# Side-chain substitutions in a minibinder against a Chloroflexota peptidyl-prolyl cis-trans isomerase

Target isomerase sequence: MSPEKLGQNPQTADTVLVHYTGTLENGEQFDSSIDREPLEFVIGTEQVIKGFEEGVKSLVIGETKTIRLEPEDAYGEWTEALLIKTPAEPLPPGMGVGAKLQLQNGQIVVIYEITDEHITLDANHELAGKVLIFELTLVDINP

Starting binder sequence: GFRDFLRELGKEFGLTEDIIEKILDINAKAPEDQALHMRGKKLLEKNGFSDKEIFDILKRVVKYLIMNSHAFFQ

No experimental measurements were used, and all structures and binding effects described here are computational predictions.

## 1. Q74K

Under Q74K, the predicted affinity did not move. The starting binder could not be placed reliably on the target, and the lysine, in its terminal loop, found no lasting partner. The starting sequence remained the template.

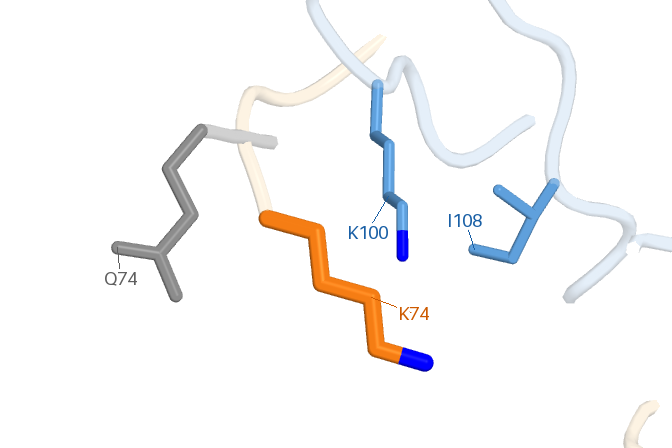
Q74K near target K100 and I108, with the old binder superimposed on the new pose (old side chain gray, new orange, target residues blue). Only one of the repeated predictions is pictured each time, with dashes for its possible hydrogen bonds; the text counts only contacts that most of the models share.

## 2. D33E/M38I

Binding was evaluated for D33E/M38I, which neither helped nor hurt in the model. Lengthening an acid and introducing a branched side chain in binder helix 3 left the pose uncertain.

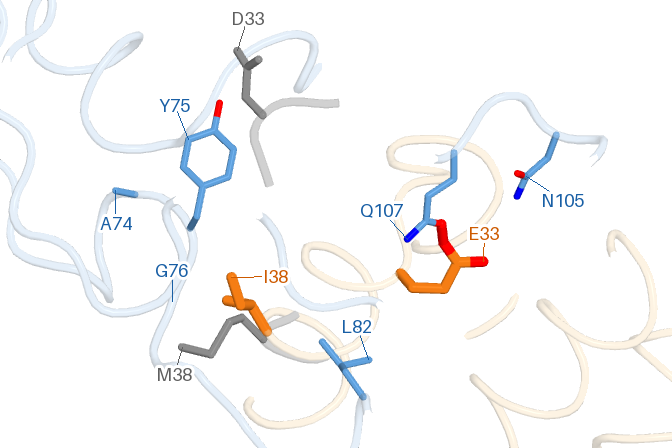
D33E/M38I near target Y75, G76, L82 and Q107, with the old binder overlaid on the new pose.

## 3. A35V

For A35V, the model expected binding to hold. Valine added hydrophobic bulk to helix 3, but the binder still had no well-defined placement.

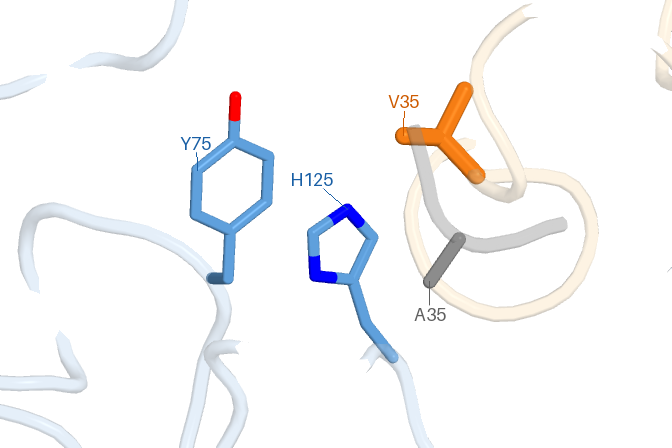
A35V with target Y75 and H125.

## 4. M67H

Under M67H, computed affinity stayed about level. A polar ring replaced a flexible hydrophobic chain in helix 4 without settling the pose, and the template was unchanged.

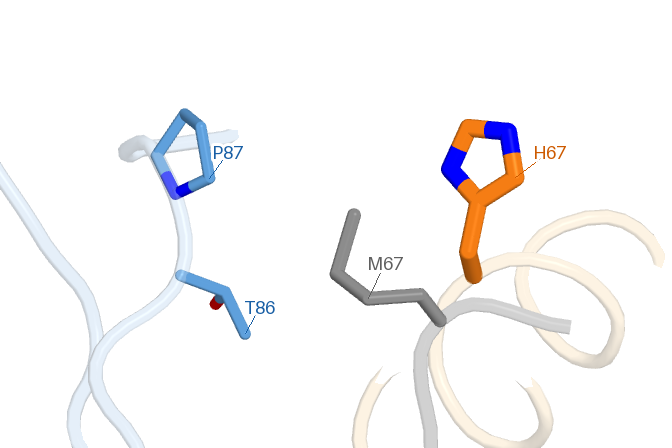
M67H with target T86 and P87.

## 5. K59N/K63S

Binding was evaluated for K59N/K63S, which was predicted to help. The binder now took a defined pose. In helix 4, N59 hydrogen-bonded to the backbone of target A81 and L83, while S63 rested against target I84. Shorter side chains may have let the helix approach this strand, although neither substitution was tested alone. The pair was carried into the template.

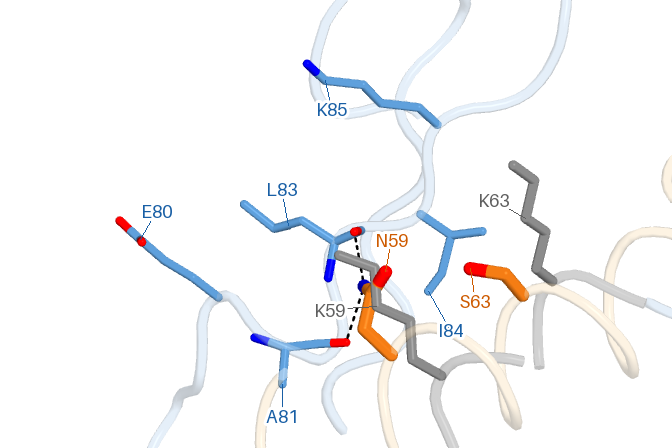
K59N/K63S with target A81, L83 and I84.

## 6. Q34I

Under Q34I, predicted affinity dropped sharply. Binder Q34, in helix 3, had hydrogen-bonded to the backbone of target Y75 and H125; with isoleucine, the pose became unreliable. A branched hydrophobe probably fitted poorly among these polar groups, and it was not retained.

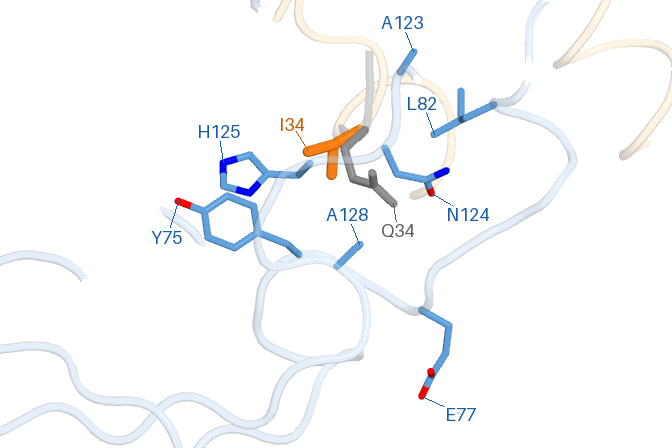
Q34I overlaid on the earlier pose, with target Y75, N124 and H125.

## 7. F72H

For F72H, the model expected little change in binding. The phenylalanine in the binder's strand had lain against target E89 and L101, whereas histidine only grazed target Q102, L103 and Q104. Binder F73 gained contact with target L91, perhaps compensating. The template kept F72.

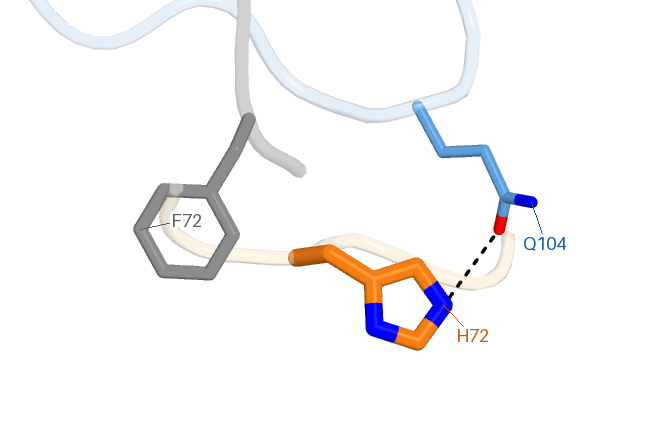
F72H with target Q104, the old binder superimposed on the new pose.

## 8. Q34G

Under Q34G, modelled affinity was essentially unchanged. Glycine gave up the hydrogen bonds to target Y75 and H125, while binder H70 gained contact with target Q104. Those bonds thus appeared dispensable, suggesting that isoleucine had suffered from its hydrophobic bulk or shape. Q34 stayed in the template.

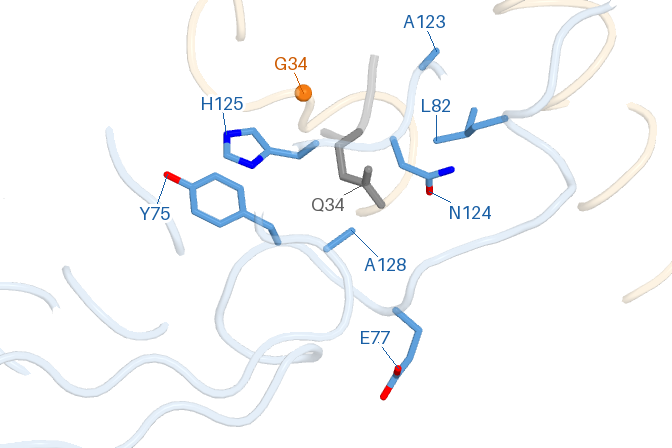
Q34G with target Y75, N124 and H125.

## 9. A71E

Binding was evaluated for A71E, which made no clear predicted difference. The strand alanine had only brushed target Q102 and L103. Glutamate reached target Q104, and binder F72 met target T86, but the charge found no salt bridge. The substitution was not kept.

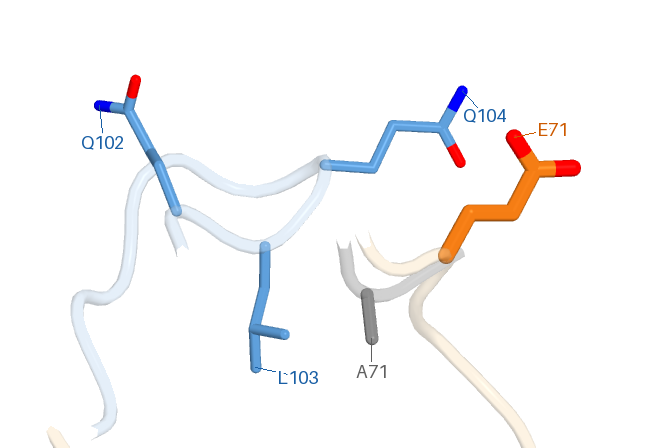
A71E with target Q102, L103 and Q104.

## 10. F72K

For F72K, the model expected binding to rise. The phenylalanine's contacts with target E89 and L101 gave way to a marginal one between lysine and target Q102. These contacts did not explain the gain, particularly as histidine had lost the same ones to no effect. K72 entered the template.

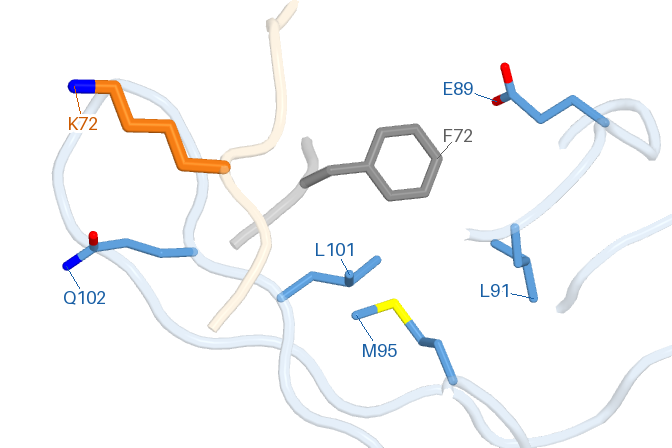
F72K with target E89, L101 and Q102.

## 11. D33F

Under D33F, predicted affinity moved upward. The aspartate in helix 3 had engaged only target Q107. Phenylalanine preserved the backbone hydrogen bond to that residue and spread across target L103, Q107, V109 and A123, a largely hydrophobic patch that plausibly suited a ring better than a charge. Binder P31 also gained a backbone hydrogen bond to target Q107, and binder S69 met target L103. F33 was carried forward.

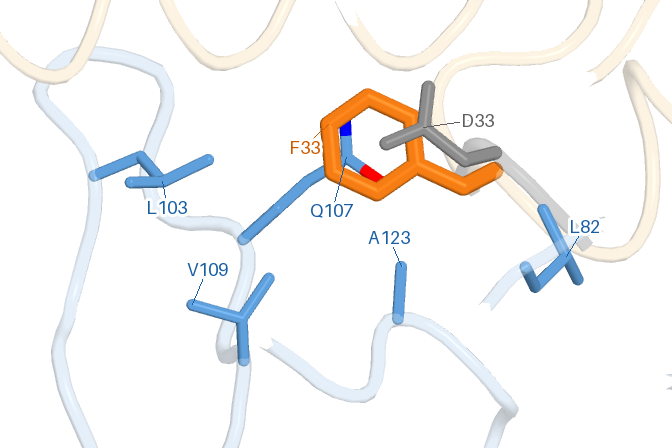
D33F with target L103, Q107, V109 and A123.

## 12. M38I/F73I

Binding was evaluated for M38I/F73I, which neither helped nor hurt in the prediction. Binder position 38 kept target Y75 but lost G76, and strand position 73 exchanged target Q102 for L101 while retaining L103. Binder F33 and S69 lost target V109 and L103, respectively. The isoleucines, which preserved hydrophobic character, were tolerated together but not adopted.

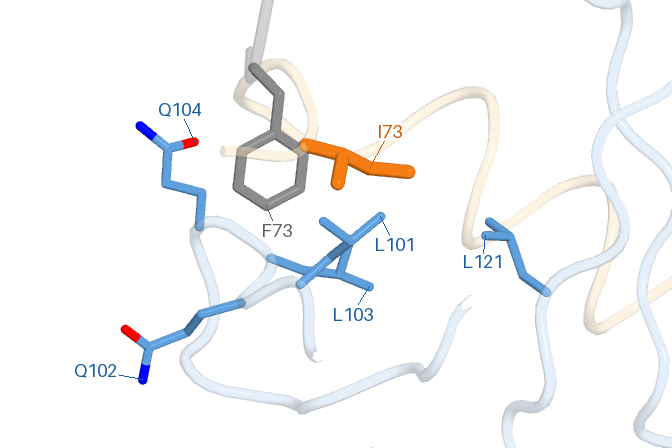
F73I with target L101, Q102 and L103.

## 13. Q34L/F55W

For Q34L/F55W, the model expected binding to fall steeply. Leucine touched target Y75, L82, H125 and A128 but lacked the glutamine's hydrogen bonds. In helix 4, tryptophan met target E80 and A81, as phenylalanine had. Binder E32 gained target H125, but M38 lost target Y75 and G76, and P31 its bond to target Q107. The resemblance to Q34I cast suspicion on leucine, though tryptophan could not be excluded. Both were discarded.

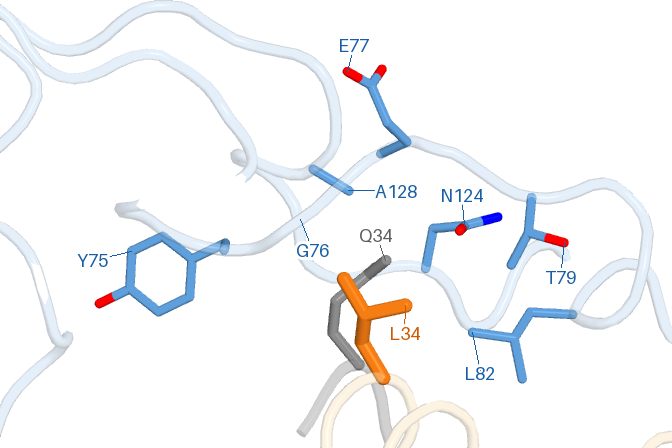
Q34L with target Y75, L82, N124 and A128.

## 14. E32S

Under E32S, computed affinity increased. The glutamate, in the loop before helix 3, had only skimmed target Q107. Serine lightly touched target Q107 and H125, and binder P31 lost its bond to Q107. The contacts offered no clear explanation, although removing a negative charge may have been favorable against this acidic target. S32 joined the template.

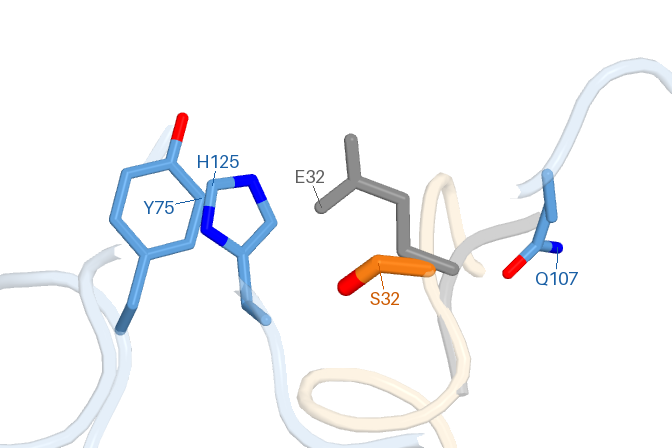
E32S with target Y75, Q107 and H125.

## 15. K72F

Binding was evaluated for K72F, which had little predicted effect. Lysine had grazed target Q102 and Q104, and the restored phenylalanine made similarly faint contact with target L101, Q102 and L103. The advantage of lysine in step 10 therefore seemed to depend on the surrounding sequence. K72 was retained.

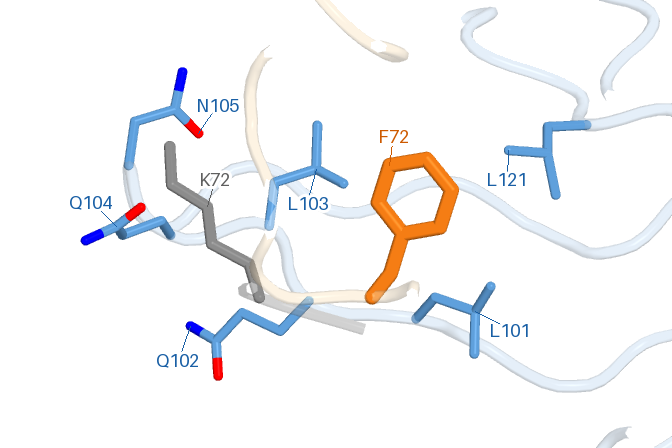
K72F with target L101, Q102, L103 and Q104.

## 16. Q74E

For Q74E, the model expected binding to hold. The terminal glutamine had brushed target M95 and L101. Glutamate lay near target K100 and I108, but formed no salt bridge despite the opposite charge of K100. The template kept Q74.

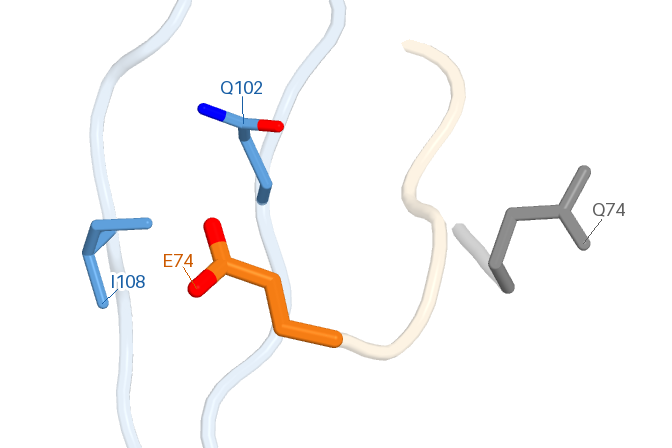
Q74E with target Q102 and I108, the old binder overlaid on the new pose.

## 17. K72M/F73I

Under K72M/F73I, predicted affinity stayed about the same. Binder position 72 went from faint contacts to a main-chain hydrogen bond with target Q102, an interaction that needs no particular side chain. Position 73 shifted from target L101 to P92 and M95, exchanging one hydrophobic surface for another, and binder P31 regained its bond to target Q107. Neither substitution was kept.

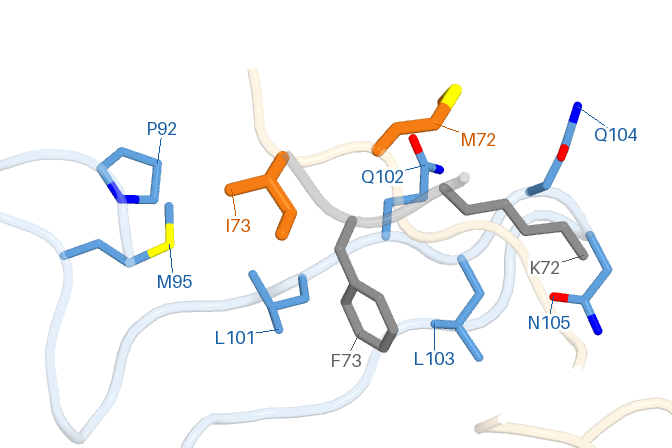
K72M/F73I with target P92, M95, L101 and Q102.

## 18. Q34N

Binding was evaluated for Q34N, which helped in the model. In this template, glutamine had hydrogen-bonded to target N124 and the backbone of target E77 and H125. Asparagine kept the N124 and H125 bonds, exchanged E77 for the backbone of Y75, and nestled against target Y75 and L82. Binder K29 gained contact with target E46, and P31 with target Q47 and V48. The shorter amide may have seated this region more closely while still satisfying the polar site. N34 was carried forward.

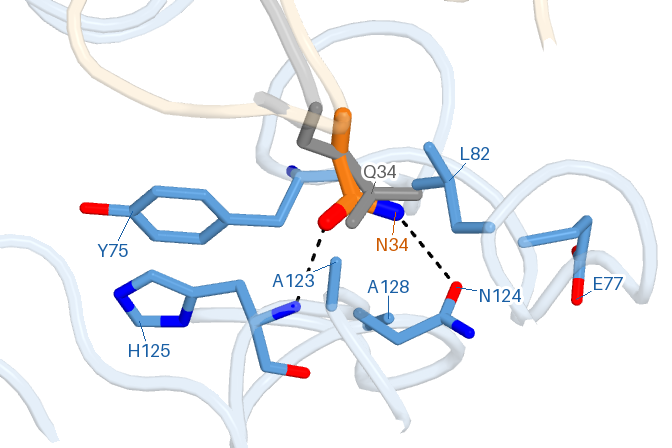
Q34N with target Y75, E77, L82, N124 and H125.

## 19. A71T

For A71T, the model expected no appreciable change in binding. Alanine had rested on target L101, whereas threonine only grazed target Q102, L103 and Q104. Binder H70, K72 and Q74 lost their main-chain hydrogen bonds to target Q104, Q102 and K100, respectively. New contacts of binder F73 with target E89 and L91 may have offset this. The template kept A71.

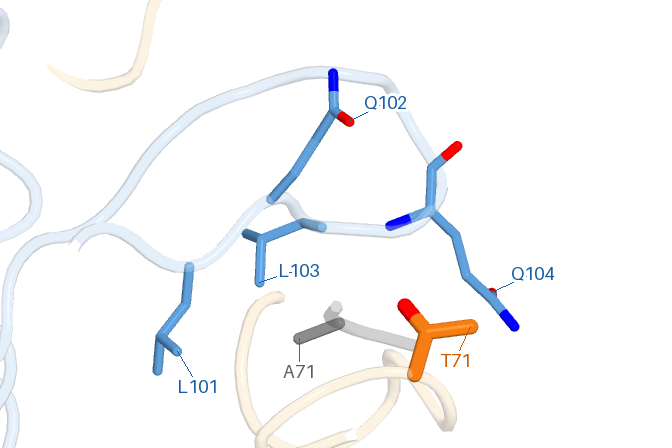
A71T with target L101, Q102, L103 and Q104.

## The resulting design and the preferences of the target

The best design was the template from step 18, carrying E32S/D33F/Q34N/K59N/K63S/F72K. It had a confidently modelled interface and was predicted to bind far better than the starting sequence.

Final binder sequence: GFRDFLRELGKEFGLTEDIIEKILDINAKAPSFNALHMRGKKLLEKNGFSDKEIFDILNRVVSYLIMNSHAKFQ

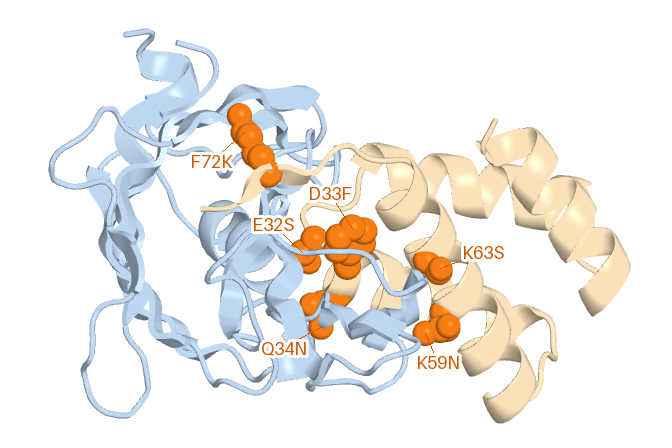
The final complex, with the target pale blue, the binder pale orange and side chains differing from the start as orange spheres.

Helix 3 gave the clearest guidance. At binder position 33, the predictions favored an aromatic ring over aspartate, facing target L82, L103, Q107 and A123. At position 34 they favored a short amide able to bond with target N124 and the backbone of Y75 and H125, and at position 32, serine over glutamate. Nearby, binder M38 covered target Y75 and G76, and binder R39, which was never varied, formed a salt bridge with target E46.

In helix 4, the predictions favored the short polar pair N59/S63 over lysines, with N59 bonding to the backbone of target A81 and L83. Hydrophobic binder residues completed this face: F55 against target E80 and A81, and V62 and I66 against target I84.

The binder's tail paired through its backbone with target K100, Q102 and Q104, while binder F73 covered target P92, M95 and L101. This segment tolerated varied side chains and shifting contacts, and only F72K brought a predicted gain there.

The predictions argued most strongly against a bulky aliphatic residue at binder position 34, directly for isoleucine and less certainly for leucine. They also gave no reason to add acidic residues at positions 71 or 74, or to prefer a variant simply because it touched more of the target.